# Designing a minibinder for ribosomal protein uS17

The target is the bacterial small ribosomal subunit protein uS17.

Target sequence: MTAEISSKLHHRVIGIVVSHKPQKTAVVKVVNQIVHPKYKKRYTIYSKYSAHDPNNICKEGDKVEIIPSKPFSKTKRFAVVRVIE

Starting binder sequence: SGRVIMALAKFMLEEMTMMFEQMGDYDNARELRMGIRELKRIERRYADDPEMMARTALRAVRRMIREAGSEELREMFQRAYNELMQMWREMQ

Predicted starting complex, target first:
């Protein structure tokens, strides 16, 4: 039960840093798979999120984990948790 | 840089592999793992040439579309290719 709910509600989001041009901000590309229980196929959704990186710990090309956070601005609603290798 | 394209391509295929493994579709997962191995070879070969790394990675994903063993995987490769191409164009 908890595992199924957690996969739907996601604890953490993983993506690739595609830009780190602004200081303390990583633009992260995320891949989501959507499974329609009623229909035949999976959808792949590619989303771009701005994540706060106050210590500039990541750079372009890094795989990172981000989490939802309180908004830093209208468009920056995530924070970088860590770099994943 | 073209290194971003490679990182994203590997990530996309890795996420697809996990999905198919969780579904028990080991044939599609095996094909994806072979594609990931090819991308890693390209990454090593063009480590000092990010533009060629990106172009070669894109060419490899396009070939994966043509050679896909299932319609579902073909559609997923096509979507990945389109996203990677869009990003590459935006970086030019």
């Amino acid at each position: 039960m908890t595992a199924e709910i957690s996969s739907k509600l996601h604890h953490r989001v993983i993506g690739i840093v595609v830009s780190h041009k602004p200081q303390k901000t990583a633009v992260v590309k995320v891949v989501n798979q959507i499974v329609h229980p009623k229909y035949k196929k999976r959808y792949t959704i590619y989303s771009k999120y701005s994540a706060h990186d106050p210590n500039n710990i990541c750079k372009e090309g890094d795989k990172v984990e981000i989490i939802p956070s309180k908004p830093f601005s209208k468009t920056k609603r995530f924070a970088v948790v860590r770099v994943i290798e | 840089s073209g290194r971003v394209i490679m990182a994203l391509a590997k990530f996309m295929l890795e996420e697809m592999t996990m999905m198919f493994e969780q579904m028990g579709d080991y044939d599609n997962a095996r094909e994806l793992r072979m594609g990931i191995r090819e991308l890693k070879r390209i990454e090593r070969r063009y480590a000092d040439d990010p533009e060629m790394m990106a172009r070669t990675a894109l060419r490899a994903v396009r070939r994966m579309i043509r050679e896909a063993g299932s319609e579902e995987l073909r559609e997923m490769f096509q979507r990945a290719y389109n996203e990677l191409m869009q990003m590459w164009r935006e970086m030019q």

All structures and binding outcomes described here are computed predictions, not measurements.

## F11W and M19L

What happens when F11W and M19L are made together on the binder's first helix? Predicted binding is greatly reduced, and the mutant cannot be placed reliably on the target.

In the starting binder, F11 lies against target I14, G15, I16, V31 and K63, while M19 meets target Q33 and R42. Either a larger ring or a branched side chain might disturb that fit, and this mutant cannot tell them apart. The starting binder remains the parent sequence.

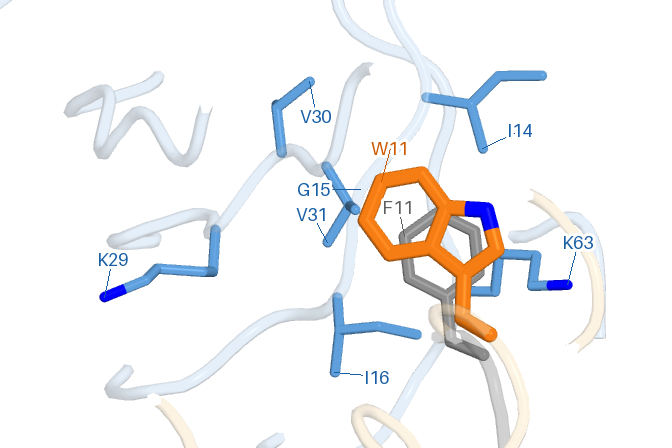
F11W is shown with the old side chain in gray, the new one in orange, and target residues including I14, I16, V31 and K63 in blue. Throughout, dashed lines are the polar contacts of just the one model drawn; some don't hold up in repeat predictions, and the text doesn't count them.

## F11W

How does F11W fare alone? The swap is predicted to be deleterious.

Tryptophan keeps the phenylalanine's partners and also reaches target V30, but binder A7 loses contact with target G61. The bulkier ring may shift the helix, so touching more of the target need not help. The larger loss in the double mutant suggests that M19L added harm there. F11 stays.

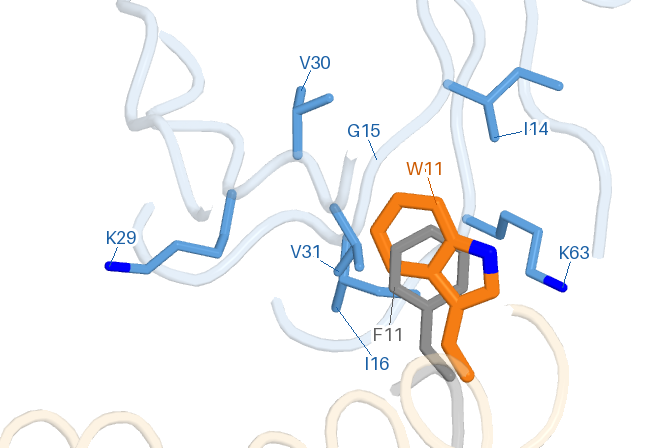
F11W is shown among target I14, G15, I16, V30, V31 and K63.

## E15Q and M76Q

What comes of placing glutamines on the first and fourth helices, with E15Q and M76Q? The modelled interface improves.

Binder position 15 sheds its negative charge and still rests on target V31. Binder M76 only grazes target T44, whereas Q76 forms a hydrogen bond with it. An amide suits this polar strand residue, although either swap could be responsible for the gain. Both enter the parent sequence.

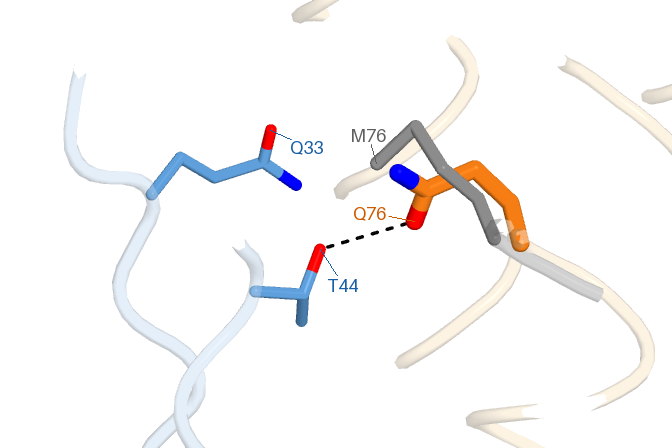
M76Q is shown beside target Q33 and T44.

## A80G and M87E

How does the fourth helix respond to A80G and M87E? This pair is computed to be favorable.

Binder M87 lies against target V18 and K29. Glutamate keeps the K29 contact and forms salt bridges with target K29 and K48, a natural match for their positive charges. Binder position 80 only brushes target Y46, as either alanine or glycine. Charge pairing is the likelier explanation, though it is not tested alone. Both swaps are carried forward.

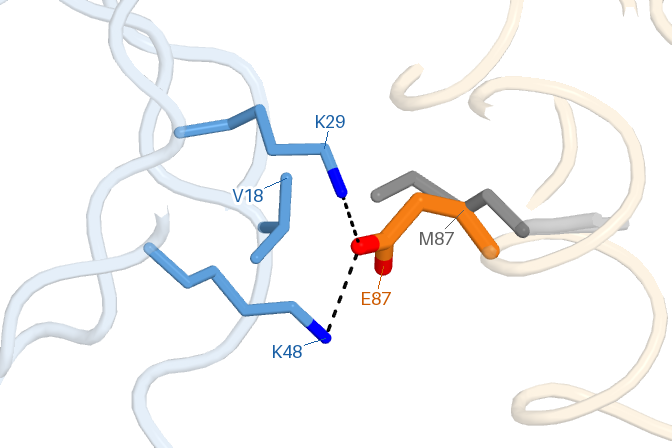
M87E is shown with target V18, K29 and K48.

## Q76N

Does it matter if Q76N shortens the amide side chain by one carbon? Yes, the modelled interaction gets stronger.

Asparagine retains the hydrogen bond to target T44, bonds to that residue's backbone as well, and settles against target Y43. Elsewhere, binder Q22 gains a hydrogen bond to target Q33. The shorter chain appears to hold its amide at a better distance from the strand. N76 joins the parent sequence.

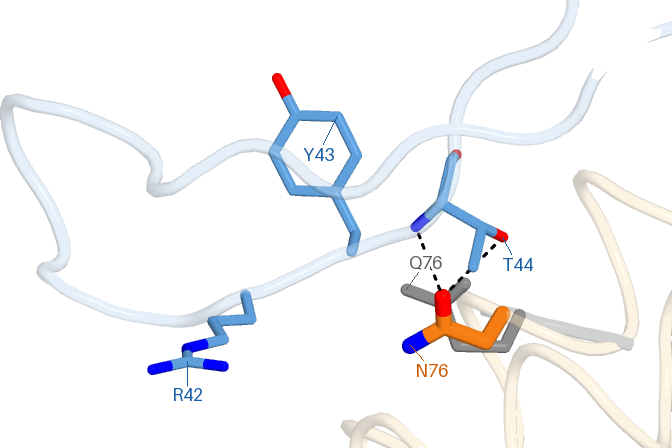
Q76N is shown next to target R42, Y43 and T44.

## M91Y

What does M91Y do near the end of the fourth helix? Predicted binding is essentially unchanged.

Methionine hardly reaches target V18, while tyrosine forms a hydrogen bond with its backbone. Meanwhile, binder Q22 loses its hydrogen bond to target R42, and binder E83 no longer presses against target K29. The gain and losses may offset each other, so a new bond should be judged alongside the rest of the interface. The parent sequence keeps M91.

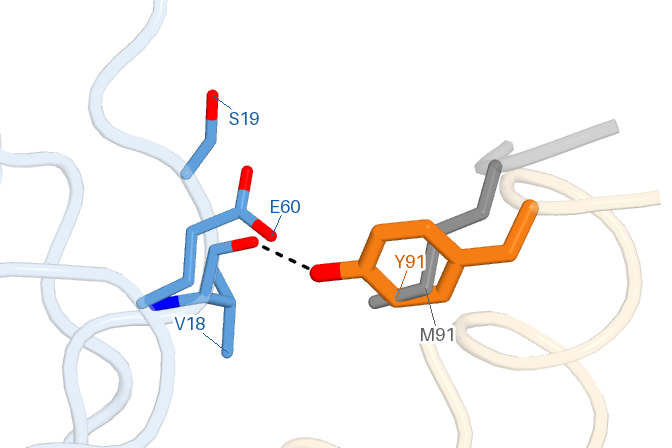
M91Y is shown near target V18, S19 and E60.

## Q15Y

What follows when Q15Y puts an aromatic ring on the first helix? The modelled interface deteriorates sharply.

Glutamine rests on target V31, and tyrosine extends that contact to target N32, Q33 and T44. Binder A7 gains contact with target I16, but binder Q22 loses its hydrogen bonds to target Q33 and R42. The ring may be crowding a polar region that smaller side chains serve better. Q15 is retained.

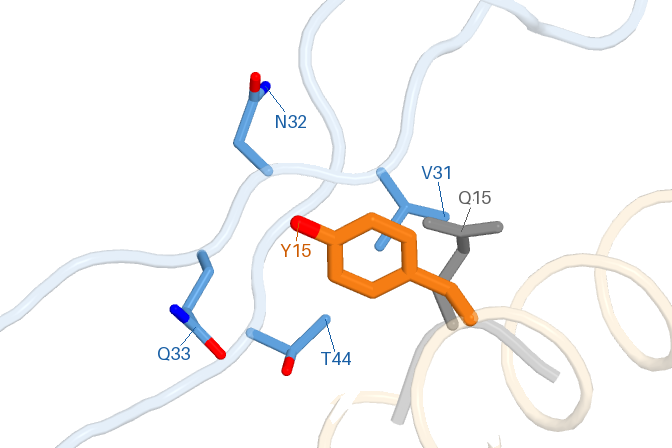
Q15Y is shown with target V31, N32, Q33 and T44.

## M19Q and E72Q

Where do M19Q and E72Q take the design? Together they are computed to be highly unfavorable.

Binder M19 spreads across target Q33, R42, Y43 and T44, whereas glutamine only meets Q33 and forms a hydrogen bond with R42. Binder Q22 loses its hydrogen bonds, and binder N76 loses contact with target Y43. Position 72, on the fourth helix, is marginal before and after. Lost methionine packing is therefore the more plausible cause, though unproven. Neither swap is kept.

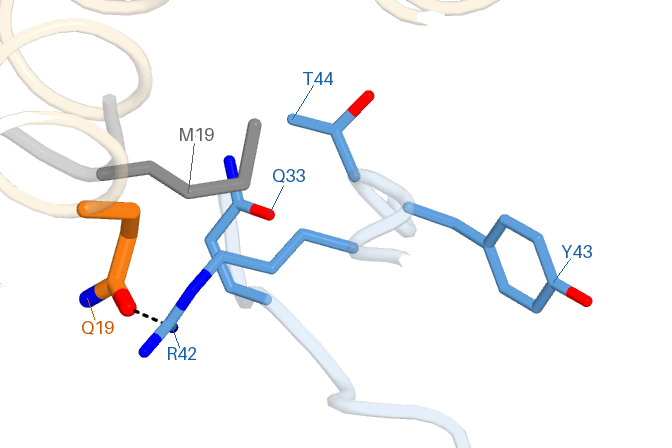
M19Q is shown against target Q33, R42, Y43 and T44.

## M12A

What is the effect of trimming a first-helix side chain with M12A? The swap is predicted to be neutral.

Alanine still contacts target Y46, as methionine does, although binder E83 loses its close packing with target K29. A methyl group seems sufficient beside this aromatic ring. With no clear gain, M12 stays in the parent sequence.

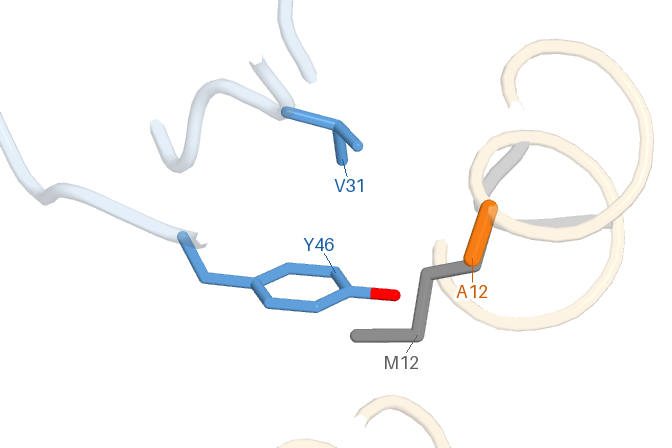
M12A is shown beside target V31 and Y46.

## V4I and A7G

How do V4I and A7G play out near the start of the first helix? The modelled interaction gets weaker.

Isoleucine meets target V18 and E60, just as valine does. Binder A7 sits against target G61, but glycine merely skims target I16, and binder Q22 loses its bond to target R42. Glycine removes a packing methyl group and tends to loosen helices, which could explain the result, though the added bulk of I4 may also matter. Both swaps are dropped.

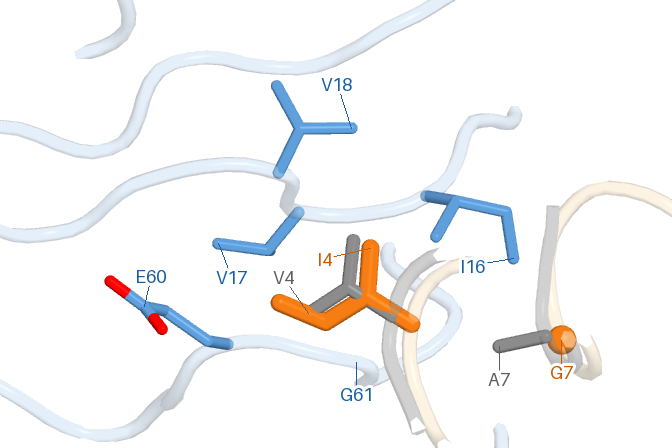
V4I and A7G are shown with target I16, V17, V18, E60 and G61.

## R79K and E83K

What if R79K and E83K place lysines along the fourth helix? Predicted binding is severely reduced.

Binder R79 lies along target Y43 and forms a hydrogen bond with the target T44 backbone, while K79 has only glancing contacts. Binder K83 still meets target Y46 but lacks the salt bridge that E83 makes with target K29, and the like charges may repel. Binder N76 also loses its Y43 contact and backbone bond. New contacts, including binder F20 with target R42 and binder M23 with target V35, apparently do not compensate. The blame cannot be divided, and the parent sequence stands.

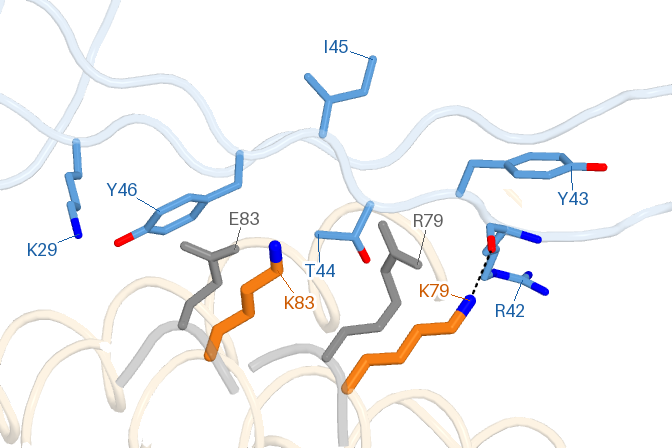
R79K and E83K are shown with target residues including K29, Y43, T44 and Y46.

## Q22N and M23F

How does the design take the neighboring first-helix swaps Q22N and M23F? They are predicted to be strongly deleterious, and no dependable bound arrangement emerges.

In the parent sequence, Q22 forms hydrogen bonds with target Q33 and R42, and M23 leans on that same arginine. A shorter amide might fall out of reach, or a rigid ring might fit less well than flexible methionine. There are no reliable new contacts to settle the matter, and neither swap is adopted.

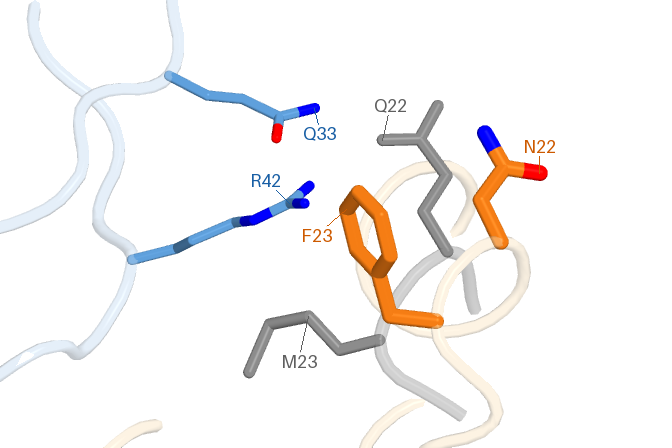
Q22N and M23F are shown near target Q33 and R42, with the mutant laid onto the parent's pose.

## F11V

What happens when F11V trades the ring for a small branched side chain? The modelled interface deteriorates.

Valine touches only target I16, giving up target I14, G15, V31 and K63. Binder A7 picks up target I16, but the contacts of binder Q22 with target Q33 and binder E87 with target V18 disappear. Since tryptophan also falls short, this largely nonpolar patch seems to favor the particular size and shape of phenylalanine, which is retained.

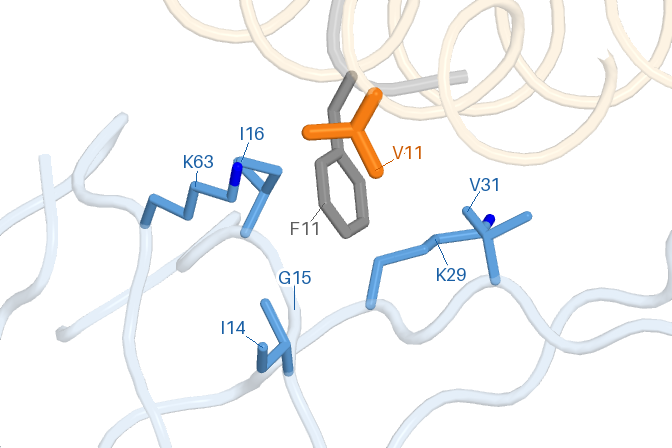
F11V is shown among target I14, G15, I16, V31 and K63.

## N76M

Does restoring the starting methionine with N76M make a difference? It does, and the reversal is computed to be unfavorable.

Methionine only brushes target Q33 and T44, without the asparagine's hydrogen bonds or its contact with target Y43. Binder M19 also loses contact with target Y43 and T44, and binder Q22 with target Q33. This single swap supports the idea that a short amide at position 76 steadies the surrounding interface. N76 stays.

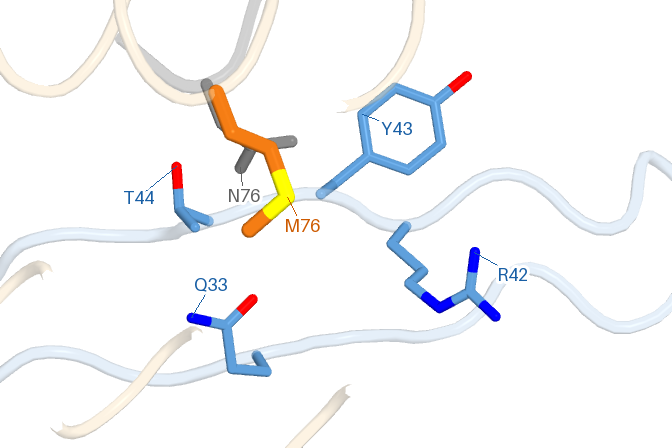
N76M is shown with target Q33, R42, Y43 and T44.

## E72T and E87L

What results when E72T and E87L remove negative charges from the fourth helix? The modelled interaction gets much weaker, leaving the binder's placement uncertain.

In the parent sequence, E72 scarcely reaches target K41 and R42, while E87 contacts target V18 and forms salt bridges with target K29 and K48. Leucine cannot pair with those lysines, which makes E87L the likelier cause without clearing E72T. Both glutamates are kept.

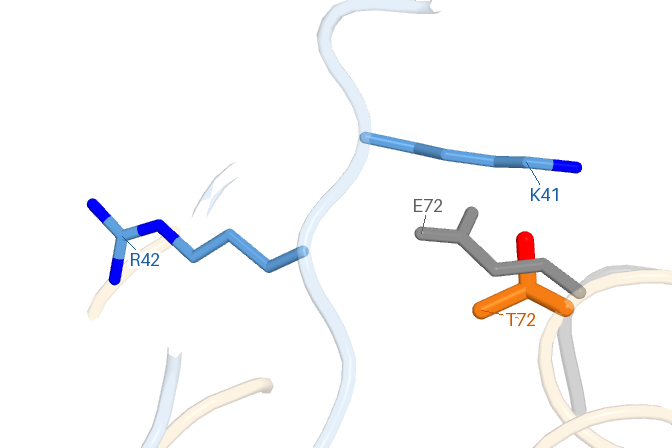
E72T is shown near target K41 and R42, with the mutant superimposed on the parent's pose.

## F11Y and E87M

How does F11Y combine with E87M? Predicted binding is greatly reduced, with no trustworthy model of the complex.

Tyrosine would bring a hydroxyl to the mostly nonpolar patch around target I14, I16 and V31. Methionine would forfeit the salt bridges to target K29 and K48. The starting binder docks with M87, so that swap alone may not explain the loss, but the effects cannot be separated. The parent sequence is left as it is.

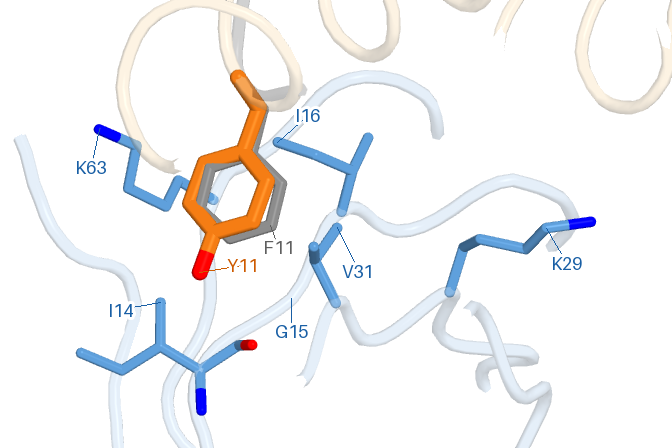
F11Y is shown with target I14, I16, V31 and K63, with the mutant overlaid on the parent's pose.

## The resulting design and what uS17 favors

The best design is the one reached with Q76N. Relative to the start it carries E15Q, M76N, A80G and M87E. Its predicted binding is greatly improved, and its interface is modelled with confidence.

Final binder sequence: SGRVIMALAKFMLEQMTMMFEQMGDYDNARELRMGIRELKRIERRYADDPEMMARTALRAVRRMIREAGSEELRENFQRGYNELMQEWREMQ

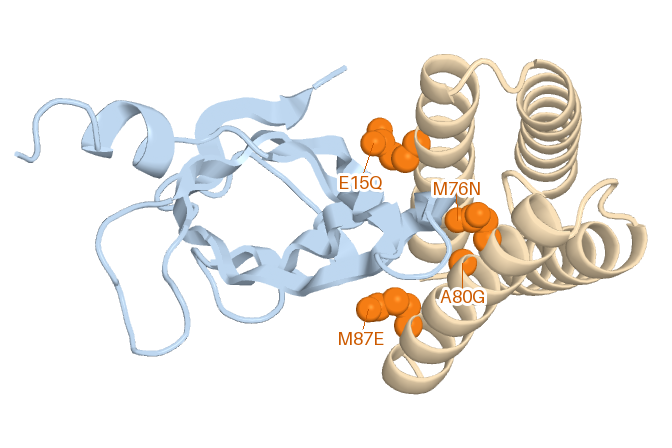
The final complex is shown with the target in pale blue, the binder in pale orange, and side chains that differ from the start as orange spheres.

The predictions favor a binder that lays its first and fourth helices across the target's strands. On the first helix, they prefer phenylalanine at position 11 over both tryptophan and valine for the patch around target I14, I16 and V31. Flexible methionines at 19 and 23 and glutamine at 22 appear to suit the region around target Q33 and R42, though that evidence comes from paired swaps. Binder position 15 does better with glutamine than with tyrosine, while position 12 tolerates alanine.

On the fourth helix, the predictions favor a short amide, N76, that bonds to target T44 and its backbone. Paired swaps also point to arginine at 79 along that strand, and to glutamates at 83 and 87 facing the positive patch of target K29 and K48.

The models argue against removing or reversing those negative charges and, less certainly, against glycine at binder position 7. They also give no reason to add large rings simply for extra contact, since the favored side chains fit their own sites while leaving neighboring contacts intact.